A binder for this site on a bacterial DUF1349 domain-containing protein had to suit two kinds of chemistry at once. Across the site's loops and strands, aromatic and aliphatic side chains lay among charged and polar ones, and covering the oily groups risked cutting their polar neighbors off from water without offering a partner in return. All structures and binding effects described here were computed rather than measured, and they may be mistaken.

The target sequence: MHWLNEPPCWRTDGNTLHVTTGEKTDFWRETHYGFIRDGGHLYFERAGGDFTAEVTVAGSYQTLYDQAGLMLRIDERNWIKAGLEFVGGKRLLSCVVTREASDWSIVSGFDAPEVLTIRLTRQGTAARVEWTSGHGAAFETFRLAYFPLSDEALIGPMCCSPQRAGFQVRFDGFNIEPSAVDEFDD

The starting design, a 63-residue minibinder: MLTDEELANLDADQYMDLQIAFVEDYKRRAAEAGVPVDSGELERMGAQLFDSAYLRFKRDYLQ

Computed backbone of the complex, before any changes:
Amino acid sequence: MHWLNEPPCWRTDGNTLHVTTGEKTDFWRETHYGFIRDGGHLYFERAGGDFTAEVTVAGSYQTLYDQAGLMLRIDERNWIKAGLEFVGGKRLLSCVVTREASDWSIVSGFDAPEVLTIRLTRQGTAARVEWTSGHGAAFETFRLAYFPLSDEALIGPMCCSPQRAGFQVRFDGFNIEPSAVDEFDD
Amino acid sequence: MLTDEELANLDADQYMDLQIAFVEDYKRRAAEAGVPVDSGELERMGAQLFDSAYLRFKRDYLQ
Repeated sequence: MHWLNEPPCWRTDGNTLHVTTGEKTDFWRETHYGFIRDGGHLYFERAGGDFTAEVTVAGSYQTLYDQAGLMLRIDERNWIKAGLEFVGGKRLLSCVVTREASDWSIVSGFDAPEVLTIRLTRQGTAARVEWTSGHGAAFETFRLAYFPLSDEALIGPMCCSPQRAGFQVRFDGFNIEPSAVDEFDD
Repeated sequence: MLTDEELANLDADQYMDLQIAFVEDYKRRAAEAGVPVDSGELERMGAQLFDSAYLRFKRDYLQ
């Protein structure tokens, strides 16, 4: 595993990753604001073909746009980040699909549990993002998006704090399965 | 002080610094007026107001 934009403080302990974010870190392209940010933190492996990645995430959300989850990335113009984002005092499910420009979705009226599992499946030209609260709860889809084919992509834990430094994030149990999980959970 | 041209051509770091300052002033004004809205919602609302005001400024400047 390697870093894109290594954070100022991080460590691993078994299959647990601890991160403290750098200042004004984000991933965004153009939409609404007209700027590009590519300074977010991504701890990645390289994967090809169809796969499912999963991680359990918790963080010290307190500042607007604090965010943590998973990123699937081909290059600076083609990526998906998905997980939790702090907006309006709540941890909302959030997904940004970027194909040249960023397309942002959030689930209004949702306030996620403190600890949440995110699952991202790449199957052909489809990327599906799911979540569960754990403890036997079924996964639920919150995004299905087109994502271009590539021989290889970067996949892994992602976090940003666009308006501060020092957002503390814990990622537990990051794993990649080399094929799609069963039929998407209904 | 930023000139109008400099304000029309912010980079991402400058944008965020100005937005943060605007949101802090917005929260202060809301507190002074006794607005009964929680801090997280004020941050979201203030950020949206800043974004809207900035877009209007850029549109008017480019005319």

The binder met the target with its second and third helices. On helix 2, A12 lay against the target's F35 and R37, and Y15 against its Y33 and F35. The binder's D13 and D17 formed salt bridges with the target's R37 and K24, respectively, while its M16, Q19 and I20 gathered around the target's Q163. On helix 3, R44 rested on the target's V87 and G88, D51 on its H32 and Y33, and L55 on its H32. Each trial was built on and compared with the best design so far, called the reference, which at first was this starting design.

Trial 1 introduced A12M/Q19W/R44H, which the model said likely diminished binding. The variant could not be placed on the target with confidence, so its new contacts were unknown. Methionine needed more room than alanine beside the target's F35 and R37, tryptophan replaced the amide that hydrogen-bonded to the target's Q163, and histidine shortened the side chain reaching toward its V87 and G88. Any of these could have contributed.

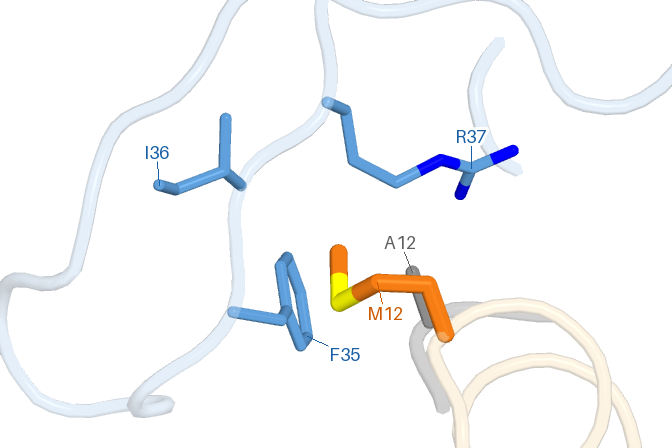
A12M near the target's F35, I36 and R37, with the variant laid onto the earlier design's pose, the old side chain in gray, the new one in orange and target residues in blue. Dashes in these pictures mark polar contacts in a single prediction; some don't hold up in repeat predictions, and the text doesn't count them.

Trial 2 tested Q19G, and the calculations indicated that it disfavored complex formation. On helix 2, Q19 had made a hydrogen bond to the target's Q163, a natural pairing because each amide can both donate and accept. Glycine has no side chain to do this, and its flexibility also tends to weaken helices. No reliable pose emerged to distinguish the two explanations.

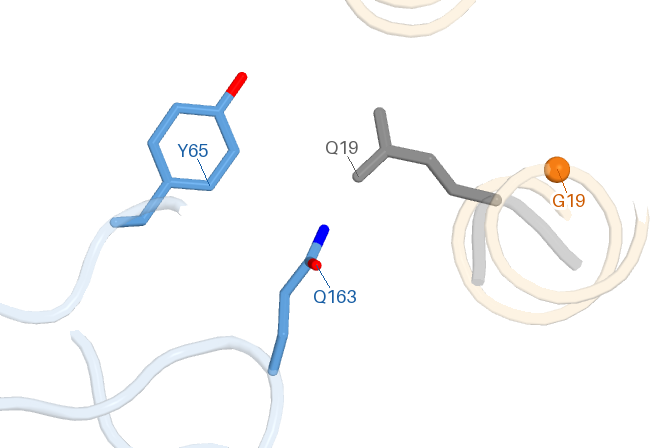
Q19G near the target's Y65 and Q163, with the variant laid onto the earlier design's pose.

For the L55R variant of trial 3, the predicted affinity held about steady, and the reference stayed. The leucine had leaned on the target's H32 from helix 3. Arginine has a stretch of hydrocarbon that might do similar work, but the modelled complex was too uncertain to show whether it did.

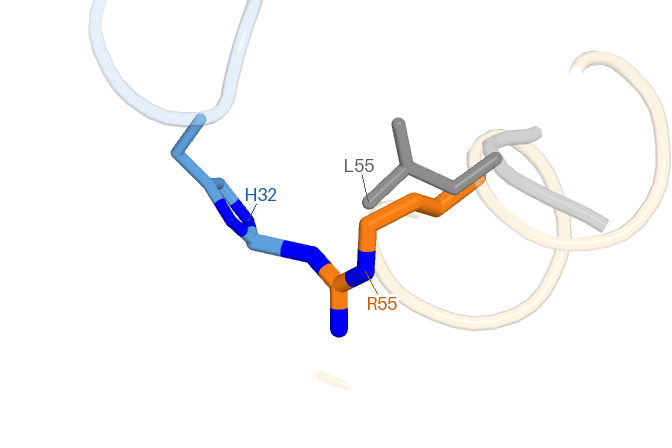
L55R beside the target's H32.

After A12L in trial 4, predicted binding moved downward relative to the reference. Alanine had fitted against the target's F35 and R37, whereas the leucine variant had no dependable placement. An oily side chain might seem a good partner for phenylalanine, but leucine is branched and thick, and its shape may have suited this spot poorly.

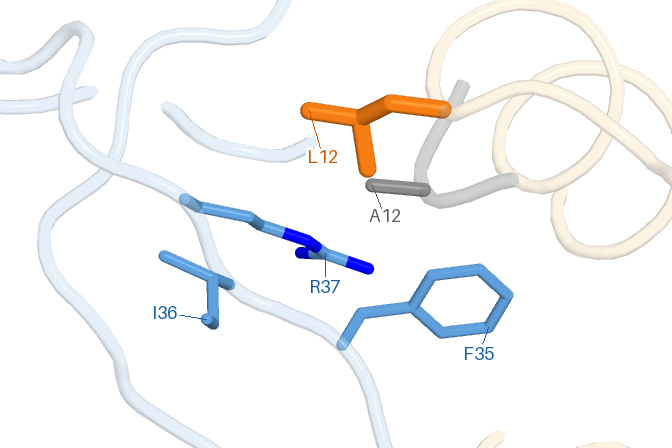
A12L with the target's F35, I36 and R37.

With E41D in place in trial 5, the binder appeared in the model to underperform the reference. E41, on helix 3, had only grazed the target's G88, and the variant's position was unresolved, so the contacts did not explain the loss. Aspartate keeps the charge but is less favorable in a helix than glutamate, which could have mattered.

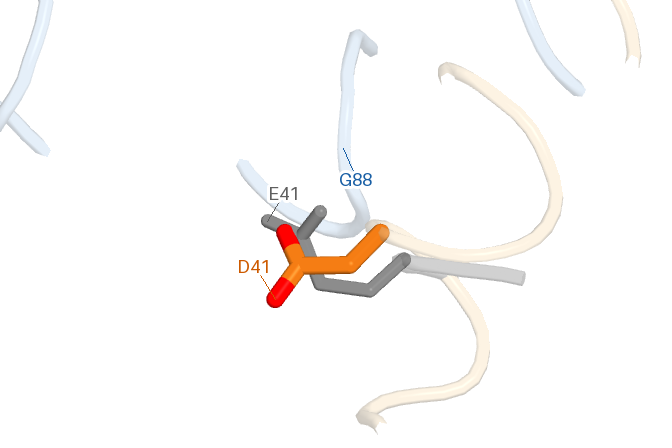
E41D near the target's G88.

Trial 6 made D13R, which according to the model likely weakened binding. The aspartate on helix 2 had formed a salt bridge with the target's R37. Reversing its charge removed that attraction and brought a positive group to a region already holding the target's R37 and K24. Repulsion was a reasonable inference, although the variant gave no trustworthy pose in which to check it.

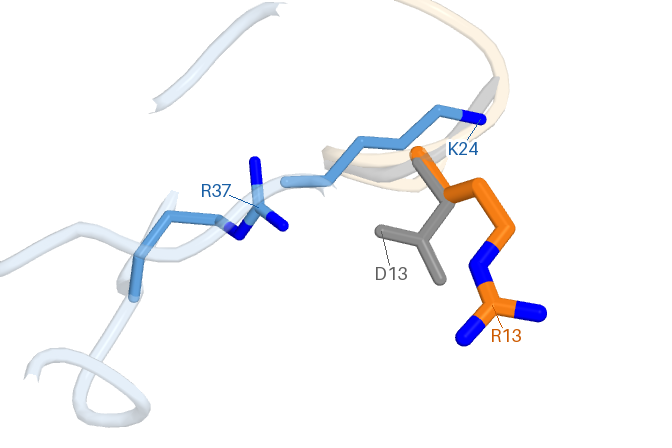
D13R near the target's K24 and R37, with the variant laid onto the earlier design's pose.

Trial 7 combined M16N/E43I/R44Q, and the calculations indicated that the set worked against complex formation. The binder's M16 had packed against the target's Q163, E43 had brushed its Q62 and L64, and R44 had lain on its V87 and G88. The replacements shortened the side chains at 16 and 44 and removed opposite charges from helix 3. With the new contacts uncertain and the changes made together, none could be singled out.

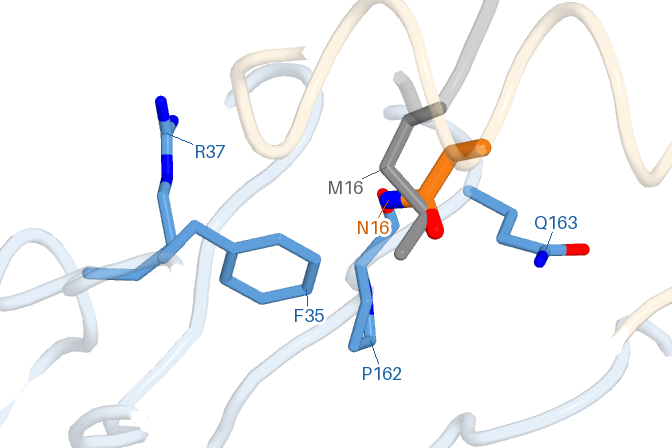
M16N with the target's F35, R37, P162 and Q163.

For Q19Y/I20N/D51F in trial 8, the computed affinity declined. The first two replacements altered both the hydrogen bond and the nonpolar packing at the target's Q163. The third put a ring where aspartate had met the target's H32 and Y33. Aromatic neighbors can stack if their geometry allows, but no convincing complex was obtained, and the phenylalanine's own effect remained unknown.

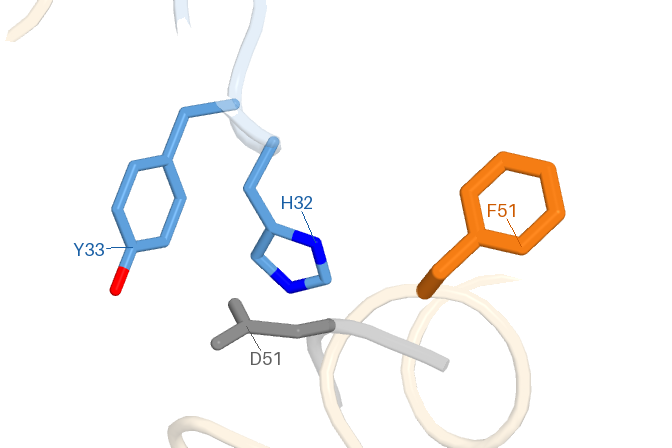
D51F near the target's H32 and Y33, with the variant laid onto the earlier design's pose.

Trial 9 tried A12M alone, and modelled binding fell below that of the reference. Alanine's fit against the target's F35 and R37 again gave way to an uncertain pose. This replacement could therefore have accounted for some of the loss in trial 1. Taken with leucine, it suggested that a longer aliphatic side chain was of no help here, whether branched or flexible.

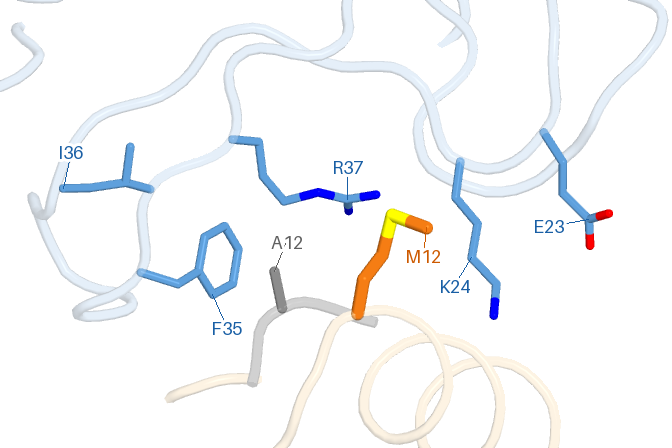
A12M near the target's K24, F35 and R37, with the variant laid onto the earlier design's pose.

With R44Y in trial 10, the binder was predicted to outbind the reference. Arginine had rested on the target's V87 and G88, while tyrosine kept V87 and traded G88 for L64. A broad ring probably covered those aliphatic side chains better than a flexible chain with a charged tip that prefers water. The histidine and glutamine tried here earlier offered less nonpolar surface, though neither had been tested alone. R44Y was carried forward in the new reference.

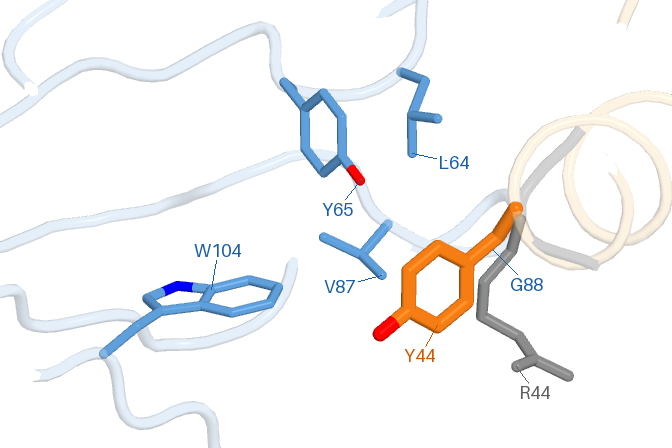
R44Y among the target's L64, Y65, V87, G88 and W104.

Trial 11 introduced M16A, which the model said likely diminished binding by a large margin. In the current reference, this helix 2 methionine packed against the target's F35, and its sulfur-containing chain was well suited to lying on an aromatic ring. The alanine variant could not be positioned reliably. Since alanine is comfortable in helices, lost packing was a likelier cause than a damaged fold.

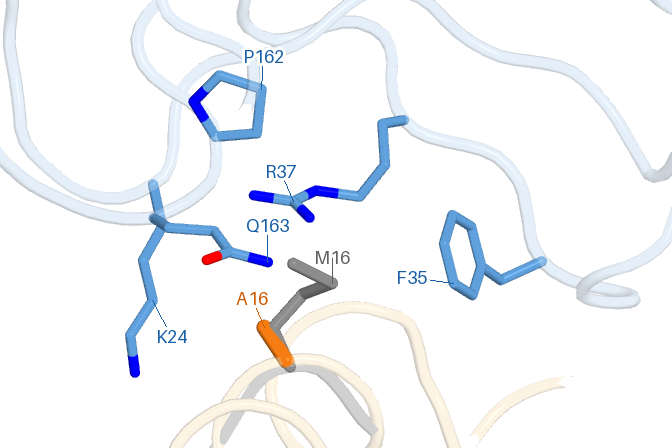
M16A with the target's K24, F35, R37, P162 and Q163.

Trial 12 brought together G40P/E41D/Y44F, and the calculations indicated that it strongly disfavored complex formation. The binder's G40 and E41 had lightly touched the target's G88 and G89, and Y44 had covered its L64 and V87. The variant's contacts could not be established. Proline restricts the backbone, E41D had already fared poorly alone, and phenylalanine lacks tyrosine's hydroxyl, so the result could not show whether that hydroxyl mattered.

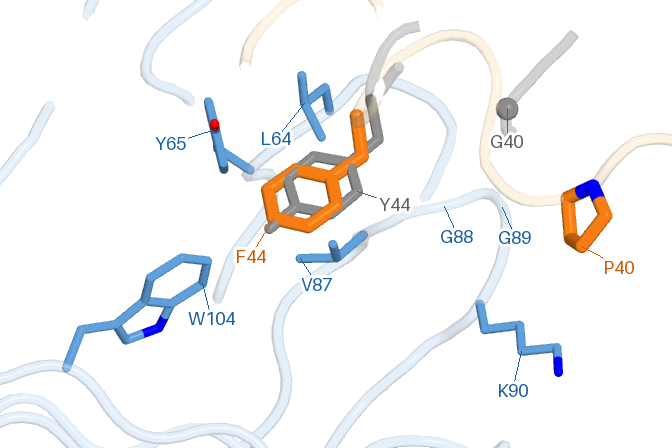
Y44F and G40P near the target's L64, V87, G88, G89 and W104.

For D38E in trial 13, the predicted affinity was essentially unchanged, and the replacement was not kept. D38 sat in the binder's loop before helix 3 and just reached the target's G89. Glutamate made no lasting contact with the target, which suggested that the original touch had contributed little.

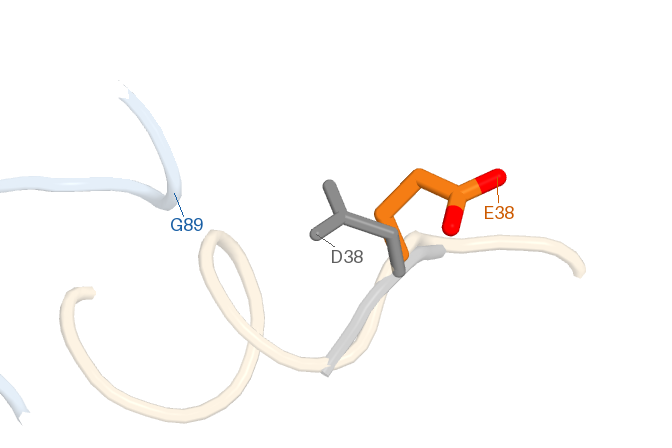
D38E near the target's G89.

After G40D in trial 14, the model moved binding downward from the reference. Glycine had skimmed the target's G88 and G89, whereas aspartate packed on its F86 and G89, and the binder's E43 came to rest on the target's L64. The added contacts did not by themselves explain the decline. One possibility was that pressing carboxylates against nonpolar groups cost more in lost hydration than the packing returned.

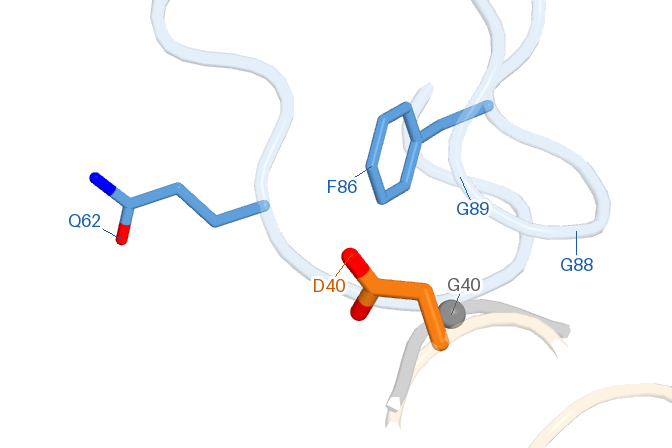
G40D with the target's Q62, F86, G88 and G89.

With A12F in trial 15, the binder appeared in the calculations to outbind the reference. Phenylalanine kept alanine's contacts with the target's F35 and R37 and extended to its K24, D26 and P162. A flat ring can pack against another ring or a proline and interact favorably with positive side chains, which may explain why it gained where leucine and methionine had lost. Those two, however, had been tested before Y44 was present. A12F joined R44Y in the reference.

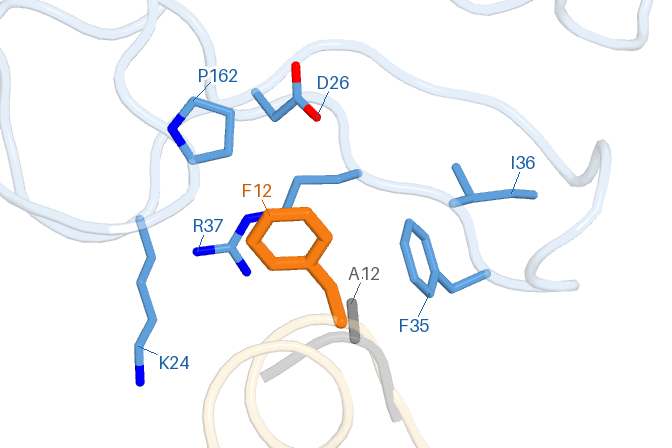
A12F among the target's K24, D26, F35, R37 and P162.

Trial 16 made V37K/D38S/L55R, which the model said likely enhanced binding. In the binder's loop, position 37 had no stable target contact before or after, and S38 lost aspartate's faint touch on the target's G89. On helix 3, R55 preserved leucine's packing against the target's H32 and added a hydrogen bond to it. That bond was a plausible contributor, but L55R alone had been neutral in the starting design, and the loop replacements also made the binder more positive. The gain could be credited only to the set, and all three were kept.

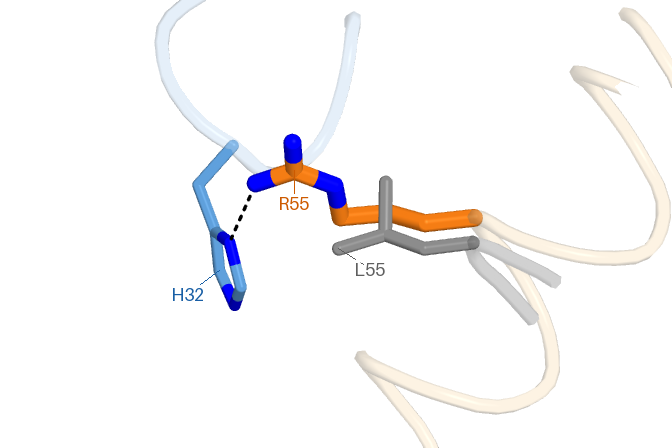
L55R with the target's H32.

The best design overall thus carried A12F/V37K/D38S/R44Y/L55R. It was predicted to bind far better than the starting design, and its interface was modelled with confidence.

Its sequence: MLTDEELANLDFDQYMDLQIAFVEDYKRRAAEAGVPKSSGELEYMGAQLFDSAYRRFKRDYLQ

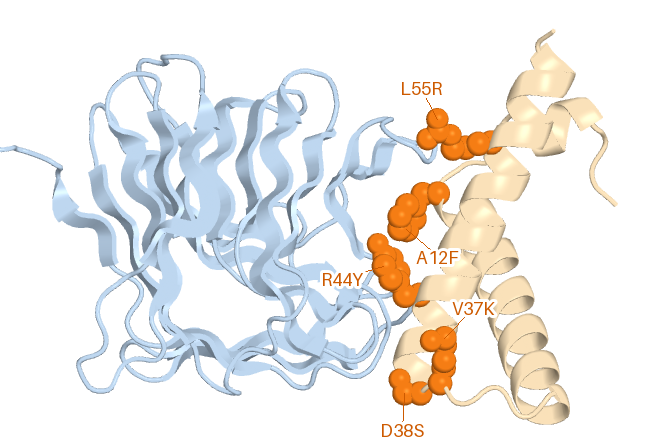
The whole final complex, with the target in pale blue, the binder in pale orange and the side chains that differ from the start as orange spheres.

The predictions favored aromatic side chains at two binder positions: phenylalanine at 12, among the target's K24, D26, F35, R37 and P162, and tyrosine at 44, which in the final complex lay on the target's L64, V87 and W104. They also favored a long nonpolar methionine at 16, against the target's F35 and Q163, an acid at 13 for the target's R37, and a hydrogen-bonding glutamine at 19 for its Q163.

Other contacts in the best design had less direct support. The binder's Y15 packed on the target's Y33 and F35, D17 paired with the target's K24, and I20 lay against its Q163. The binder's D51 and R55 both packed on and hydrogen-bonded to the target's H32, suggesting a place for polar side chains there.

The predictions argued against leucine or methionine at binder position 12, a positive charge at 13, stripping back the side chain at 16 or 19, and aspartate at 40 or 41. On the whole, they favored well-fitted rings over the target's nonpolar patches, with the neighboring salt bridges and hydrogen bonds left intact.